# Designing a Binder Around a Disulfide Isomerase's CPIC Motif

A proline sits just after the first cysteine of a Cys-Pro-Ile-Cys motif, and a small helical protein is modelled lying across it. The motif belongs to a protein-disulfide isomerase from Bacteroidota, a member of a family whose paired cysteines help make and break disulfide bonds. The binder has 68 residues. Every structure and every ranking here is computed; nothing has been measured.

The target: MRKTILIFSVLLIGLYSCNYKEKKAEREAKEDVIKSTLIKVRQEVPEFTFITLSNDTVNINALKGKIVFMNFFATSCPICIKELPFIESDIWAKHKDNKNFELIVFGREHNADEMISFKEKTGYTFNIVPDPGRKIYSLFAERYIPRNIVLDREGRIIYQATGFDDKEFAKLKETIEKELSKQ

The starting binder: SEELKKSLKRAKMIIKVLKIKIPETTEKAKEASGGEKREAIRQLRIFIEFLEEYQEEAEELERRLAQQ

Backbone model:
């Protein structure tokens, strides 16, 4: 009887220790995401140019006047693969014909040929832009994808998040819709 | 319902992308060595787990739509 109680108590201690280590690792990962983030909400977006798959050079400041949603992904990123259909169906399909809205999906470390091939194979209709060498990504973060960033009409960052889950995706959609409803 | 149809369309897109990525990642794992090989194998396991998950979800969504 007392040996049975001891064995049961050791099992409970083992389960508690495993749960503690898991929660500690989660906290450290979240802190590392924060440390790796180079931009802040209310900051003006860093100036940069990007080259579209049609070989047009665009300065981000030319998009002032619009609500701009920027996403950073890679085709090797499992969470990014899960996220992109939601972006296509719930954001791009809804807002693609709104002249006050722009979406740019940056392929971190991907060249133009890789992004053309990915778009053709998947059938995604949102704008995909190469970011070879992390040139653009490195203005926003040191590591971790996906990253989602929304600019207001003046080019200020009003939303940023890393990763993908239902609660955070709902906040992203609400931010875009709220800003688009403004004059 | 329209929400079930949207969920099925998204699941099918995830499956489509994973079916592209799994062969590519398998090839990378065969050709790589050291840390690159270990990372490719880790990615491949995650992609296979996601494929199984979303195939099951798509089958369930198809059953629910067929019952309407």
């Amino acid at each position: 009887m007392r040996k049975t109680i001891l064995i049961f108590s050791v099992l409970l201690i083992g389960l508690y220790s495993c749960n503690y280590k898991e929660k500690k690792a989660e906290r450290e990962a979240k802190e590392d995401v924060i440390k790796s983030t180079l931009i802040k909400v209310r900051q003006e977006v860093p100036e940069f140019t990007f080259i579209t798959l049609s070989n047009d050079t665009v300065n981000i400041n030319a998009l002032k006047g619009k609500i701009v949603f920027m996403n950073f992904f890679a085709t090797s990123c499992p969470i990014c693969i899960k996220e992109l259909p939601f972006i296509e169906s719930d954001i791009w399909a809804k807002h693609k014909d709104n002249k006050n809205f722009e979406l740019i999906v940056f392929g971190r470390e991907h060249n133009a040929d890789e992004m053309i091939s990915f778009k053709e194979k998947t059938g995604y209709t949102f704008n995909i832009v190469p970011d070879p060498g992390r040139k653009i990504y490195s203005l926003f973060a040191e590591r971790y994808i996906p990253r989602n960033i929304v600019l207001d009409r003046e080019g200020r960052i009003i939303y940023q998040a890393t990763g993908f889950d239902d609660k955070e995706f709902a906040k992203l959609k609400e931010t875009i819709e709220k800003e688009l409803s403004k004059q | 319902s329209e929400e079930l149809k949207k969920s099925l369309k998204r699941a099918k897109m995830i499956i489509k992308v994973l079916k592209i990525k799994i062969p590519e990642t398998t090839e990378k794992a065969k050709e790589a060595s050291g840390g690159e090989k270990r990372e490719a194998i880790r990615q491949l396991r995650i992609f296979i787990e996601f494929l199984e998950e979303y195939q099951e979800e798509a089958e369930e969504l198809e059953r629910r739509l067929a019952q309407q």

That proline is P78 of the target. Helix 2 of the binder covers it with I46, F47 and F50. Helix 1 runs past target residues I81, P85 and D90 on one side and K121 to Y124 on the other. Each variant below changes the best design so far, and only a variant predicted to be better replaces it.

## Y124 and the P78 pocket

How should the M13A variant rank against the starting design? Far below it, by prediction, so the start stays the best design so far. In helix 1 of the binder, M13 packs against the target's P85, T122 and Y124. A13 keeps only P85, and nearby R10 loses its hydrogen bond to S89. Alanine is probably too short to span this part of the site.

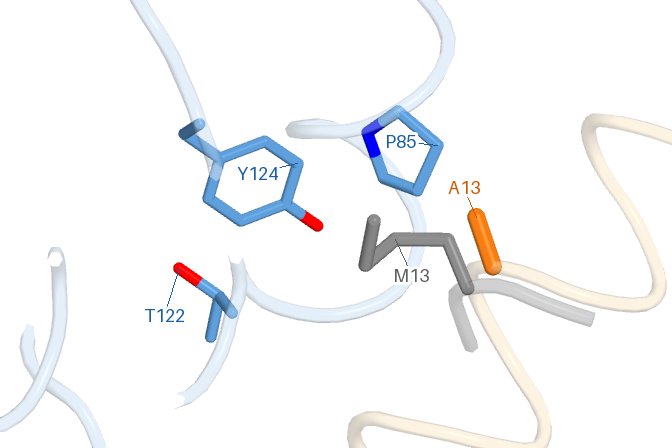
Binder mutation M13A with target residues P85, T122 and Y124; the old side chain is gray, the new one orange and the target blue. In every panel, a dashed line is a polar contact in that particular model; some don't hold up in repeat predictions, and the text doesn't count them.

If the F47V variant were built, would it beat the best design so far? Probably not; it is predicted to fall far short, and the start is kept. F47, in helix 2, packs against the target's S76, P78 and I81. The variant has no confidently modelled placement, so its new contacts can't be read. A likely reason is that valine is smaller and has no aromatic ring to cover P78.

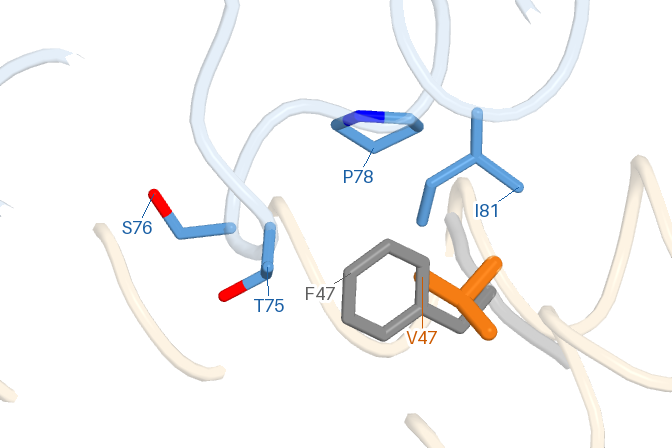
Binder mutation F47V with target residues T75, S76, P78 and I81.

## The charged rim: K121 and D90

Does I20E strengthen binding? No, the prediction is much weaker binding, and the mutation is not kept. I20, in helix 1, rests against the target's K121. E20 forms a salt bridge with that same lysine, while neighbouring K16 loses its packing on T122. The new charge pair apparently doesn't repay the loss of a nonpolar side chain here.

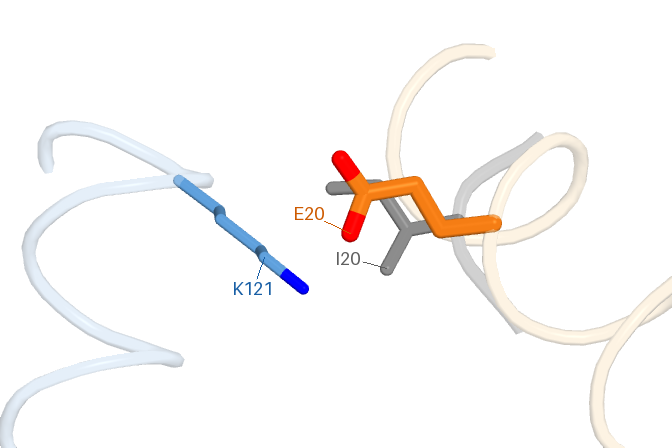
Binder mutation I20E with target residue K121.

How does R10F alter the interaction? It is predicted to diminish it greatly, so R10 stays. This helix 1 arginine packs on the target's P85, F86 and S89, hydrogen-bonds to S89 and forms a salt bridge with D90. The variant's pose isn't confident, but phenylalanine carries no charge to offer D90, which probably matters.

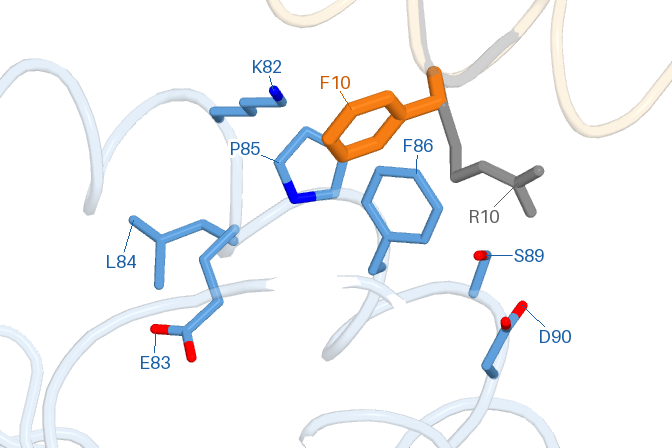
Binder mutation R10F, laid onto the earlier design's pose, with target residues K82, E83, L84, P85, F86, S89 and D90.

## From T75 to K82

What does K21M do to the binder's affinity? It is predicted to raise it, and M21 is carried forward. In helix 1, K21 packs on the target's T75 and hydrogen-bonds to it. M21 gives up that bond but touches both T75 and I81. An uncharged, nonpolar side chain likely suits I81 better. Other contacts shift too: V17 gains T122 and Q43 gains S76, while R10 loses its hydrogen bond to S89.

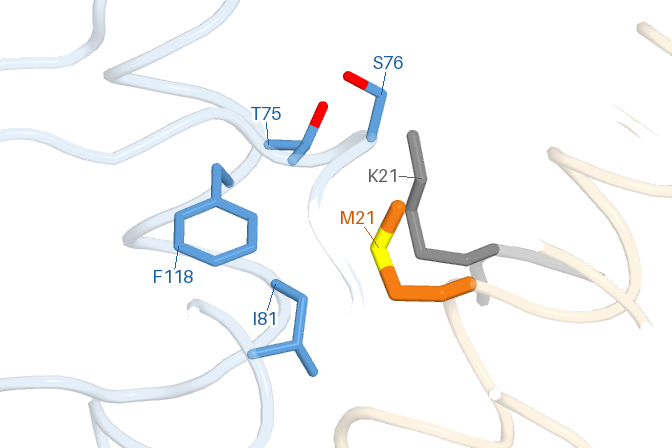
Binder mutation K21M with target residues T75, S76, I81 and F118.

Where does the F50Y variant rank against this new best design so far? About level, by prediction, so F50 remains. From helix 2, F50 packs on the target's P78, I79 and K82; Y50 keeps P78 and K82 but loses I79. Both side chains are aromatic and close in size, which may be why little changes.

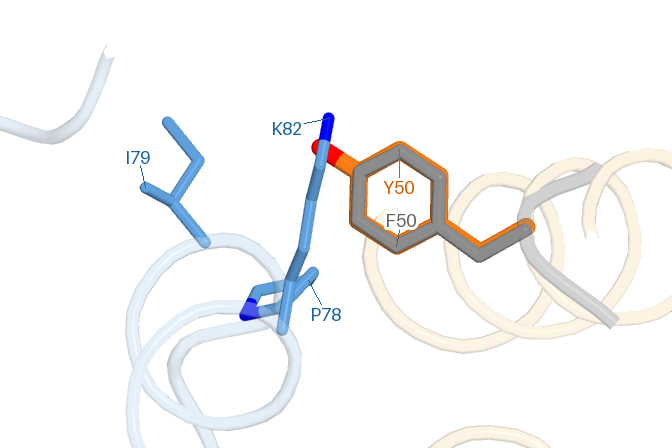
Binder mutation F50Y with target residues P78, I79 and K82.

Would a Y54R variant, if built, bind better than the best design so far? Most likely not; it is predicted to be far worse, and Y54 is retained. Y54 sits further along helix 2 and packs on the target's K82. Arginine places a second positive charge near that lysine, and the resulting repulsion is a plausible cause. M21 also loses I81, and F50 loses I79.

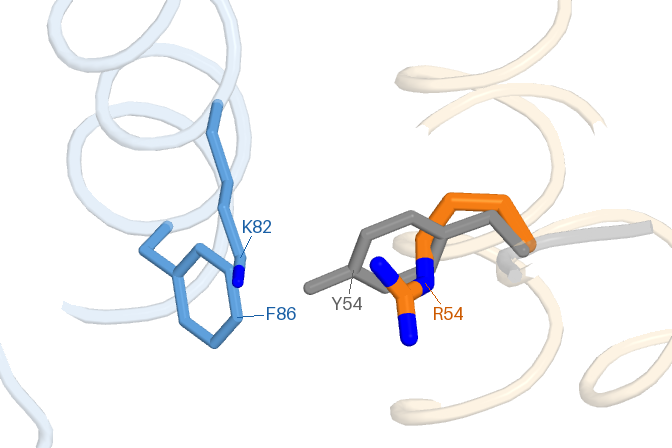
Binder mutation Y54R with target residues K82 and F86.

## D90 and P78 under other side chains

Does R10E make the binder hold on more tightly? No, binding is predicted to become much weaker, and R10 stays. E10 still packs on the target's F86 and S89, and even hydrogen-bonds to S89. But the salt bridge with D90 is replaced by two negative charges close together, a likely source of repulsion.

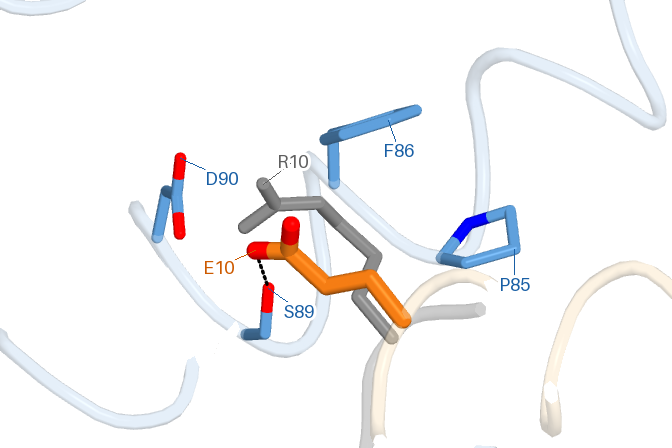
Binder mutation R10E with target residues P85, F86, S89 and D90.

What happens to the interaction when R42T, Q43L and F47E are made together? It is predicted to be greatly diminished, and none of the three is kept. All lie in helix 2. Position 42 has no steady target contact before or after, and L43 still packs on S76 and P78, as Q43 did. F47 covered P78 and I81, whereas E47 touches nothing steadily. That is the clearest loss, though the trio can't assign blame to one mutation.

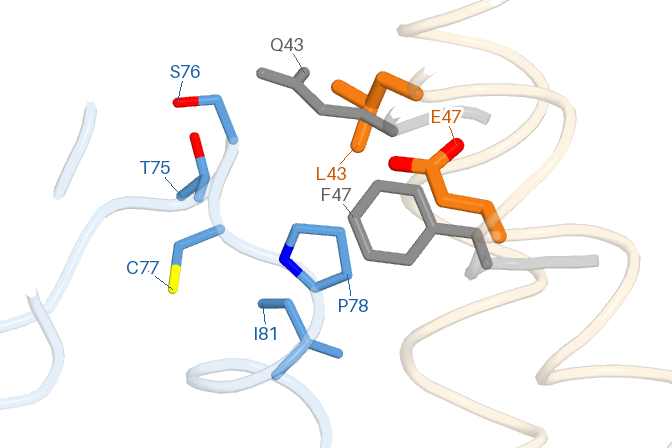
Binder mutations Q43L and F47E with target residues T75, S76, C77, P78 and I81.

What does R10F do to affinity now that M21 is in place? It is predicted to lower it sharply, so the arginine stays. This time F10 has a modelled position, packing on the target's F86, S89 and D90. It touches D90 but cannot form a salt bridge with it, and contact alone seems a poor substitute for charge. M13 also loses Y124, and V17 loses T122.

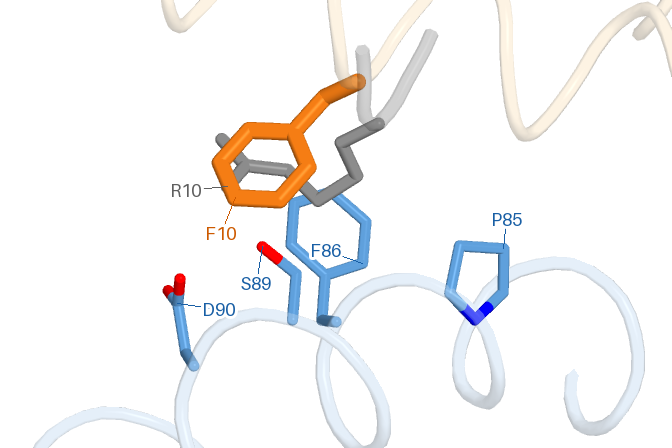
Binder mutation R10F with target residues P85, F86, S89 and D90.

## The T75 and S76 edge

How should the variant combining I20T, M21S and Q43N be ranked? Far below the best design so far, by prediction, so all three are set aside. In helix 1, I20 packed on K121 and T122, and M21 on T75 and I81; T20 and S21 make only faint contact with the target. In helix 2, N43 keeps P78 and hydrogen-bonds to the backbone of S76. The smaller, more polar helix 1 side chains probably cost contact, but the three effects aren't separated.

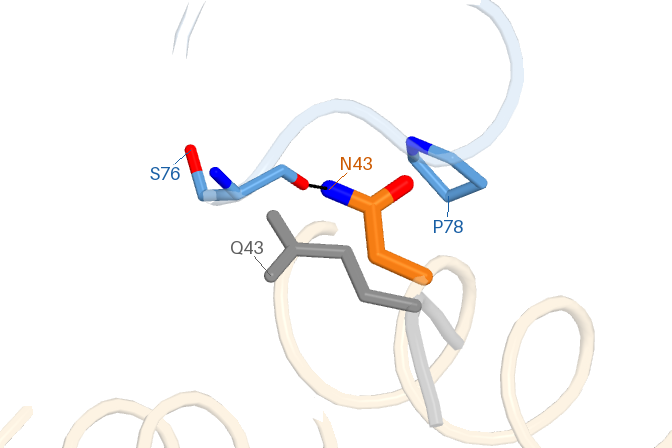
Binder mutation Q43N with target residues S76 and P78.

Suppose the M21N variant were made: would it improve on the best design so far? Probably not; it is predicted to be worse, and M21 stays. N21 hydrogen-bonds to the backbone of the target's T75 but loses the packing on I81. Asparagine is shorter and more polar, so it likely serves that nonpolar neighbour less well, even though M13, I14 and F47 each gain a contact.

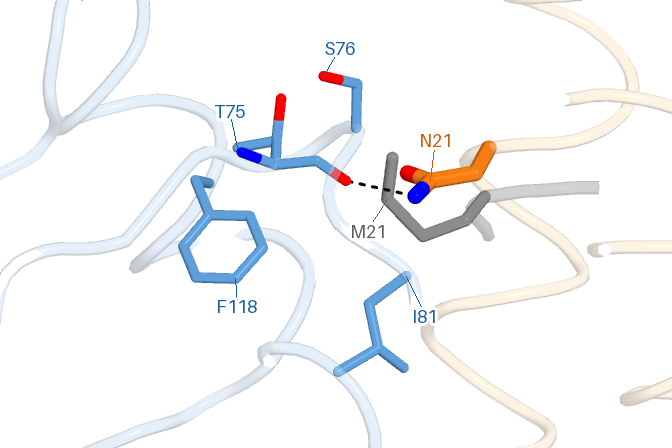
Binder mutation M21N with target residues T75, S76, I81 and F118.

Does Q43E strengthen binding? No, binding is predicted to stay about the same, and Q43 is kept. Q43 packs on the target's S76 and P78 from helix 2; E43 holds on to S76 only. The two side chains are similar in size, and the added charge has no evident partner, which may explain the even result.

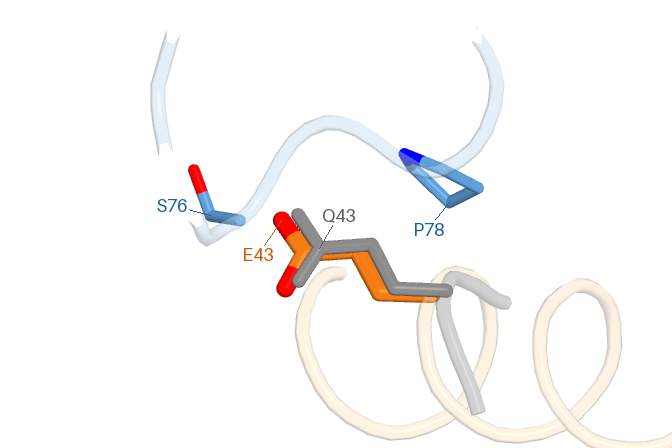
Binder mutation Q43E with target residues S76 and P78.

## From I81 to E88

How do K6H, L18W and Y54W together change the interaction? They are predicted to diminish it greatly, and none is carried forward. In helix 1, K6 had a salt bridge with the target's D90, and H6 has no steady contact. W18 packs on I81 and K82, where L18 only grazed I81. In helix 2, W54 leaves K82 for F86. Losing the charge pair may hurt, but the combination can't show which change matters most.

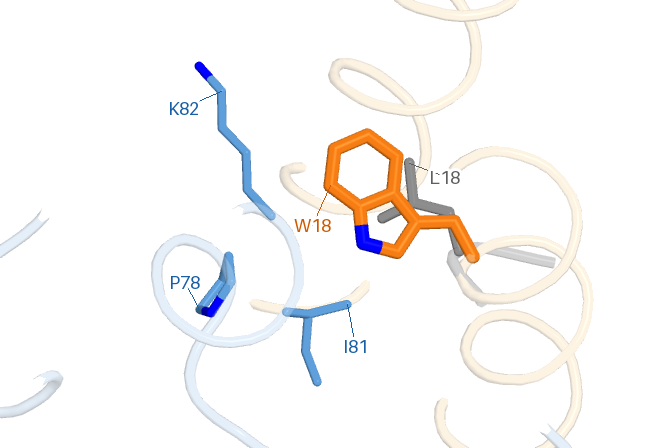
Binder mutation L18W with target residues P78, I81 and K82.

What does I14L do to affinity? It is predicted to raise it, and L14 joins the best design so far. From helix 1, I14 packs on the target's P85; L14 packs on I81, K82 and P85. Both side chains are nonpolar and equal in size, so the gain probably comes from leucine's different shape reaching more of the surface. M13 also picks up E88, while M21 loses I81.

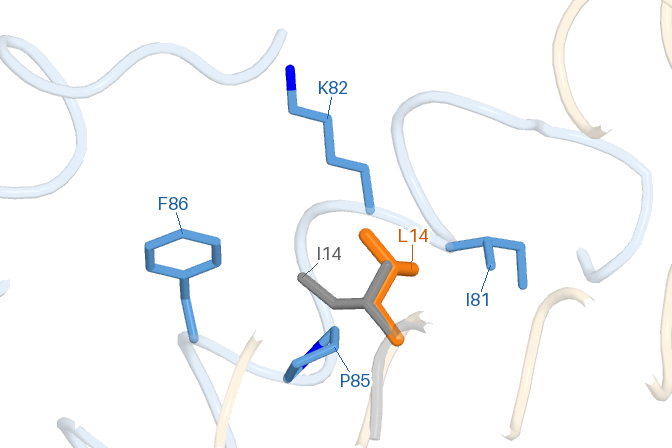
Binder mutation I14L with target residues I81, K82, P85 and F86.

Where does a variant carrying S7N, M13K and F50Y rank? Above the best design so far, by prediction, and all three mutations are kept. Position 7, in helix 1, has no steady target contact either way. Y50 again trades I79 away while keeping P78 and K82, a swap predicted to be neutral when made alone in an earlier background. K13 keeps P85, adds Y124, forms a salt bridge with E88 and hydrogen-bonds to the backbone of T122. A long, positive side chain beside E88 is the likeliest source of the gain, though M13K was not tried alone.

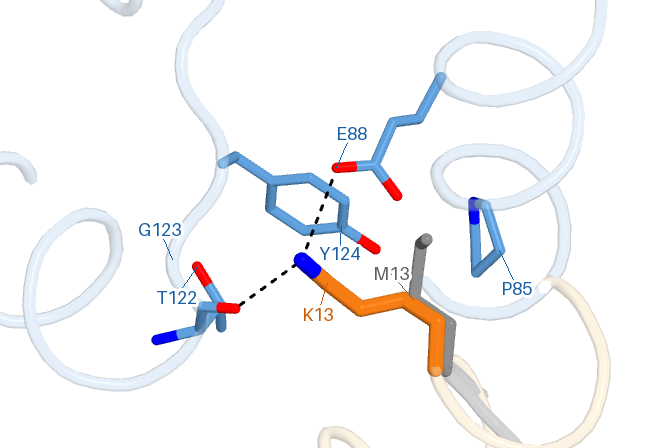
Binder mutation M13K with target residues P85, E88, T122, G123 and Y124.

## The whole interface

This last variant is the overall best, predicted to be far better than the start. It differs by S7N, M13K, I14L, K21M and F50Y.

The final binder: SEELKKNLKRAKKLIKVLKIMIPETTEKAKEASGGEKREAIRQLRIFIEYLEEYQEEAEELERRLAQQ

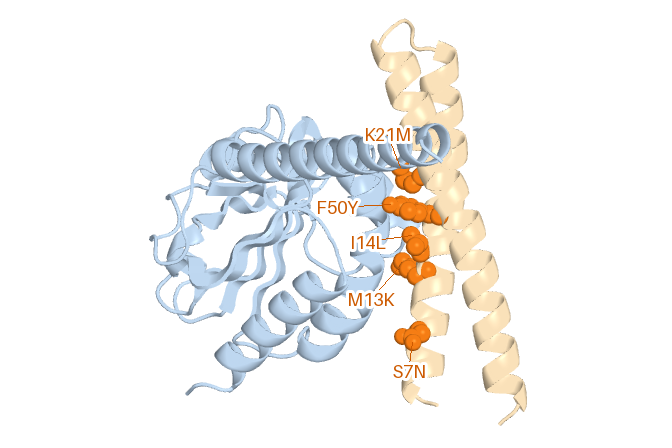
The whole final complex, with the target pale blue, the binder pale orange and the side chains that differ from the start shown as orange spheres.

## What this target wants from a binder

The predictions favor a nonpolar strip with charges at its edge. Around P78 and I81, they favor a large aromatic at position 47, an aromatic at 50 (phenylalanine or tyrosine), leucine at 14 and a long nonpolar side chain such as methionine at 21. Position 20 does best with isoleucine: glutamate is predicted to be much worse, and threonine appeared only in a losing combination.

At the edge, position 10 needs a positive charge for D90; neither phenylalanine nor glutamate replaces arginine. Position 13 needs reach, and lysine looks promising beside E88, though its benefit is not isolated. K6 also pairs with D90, but its replacement was tested only alongside other changes.

Near K82, avoid adding positive charge at position 54, where tyrosine is the favored choice. Position 43 looks more forgiving, since glutamate is predicted to match glutamine. More broadly, a new hydrogen bond or salt bridge does not guarantee a better prediction if it costs nonpolar contact, as positions 20 and 21 suggest.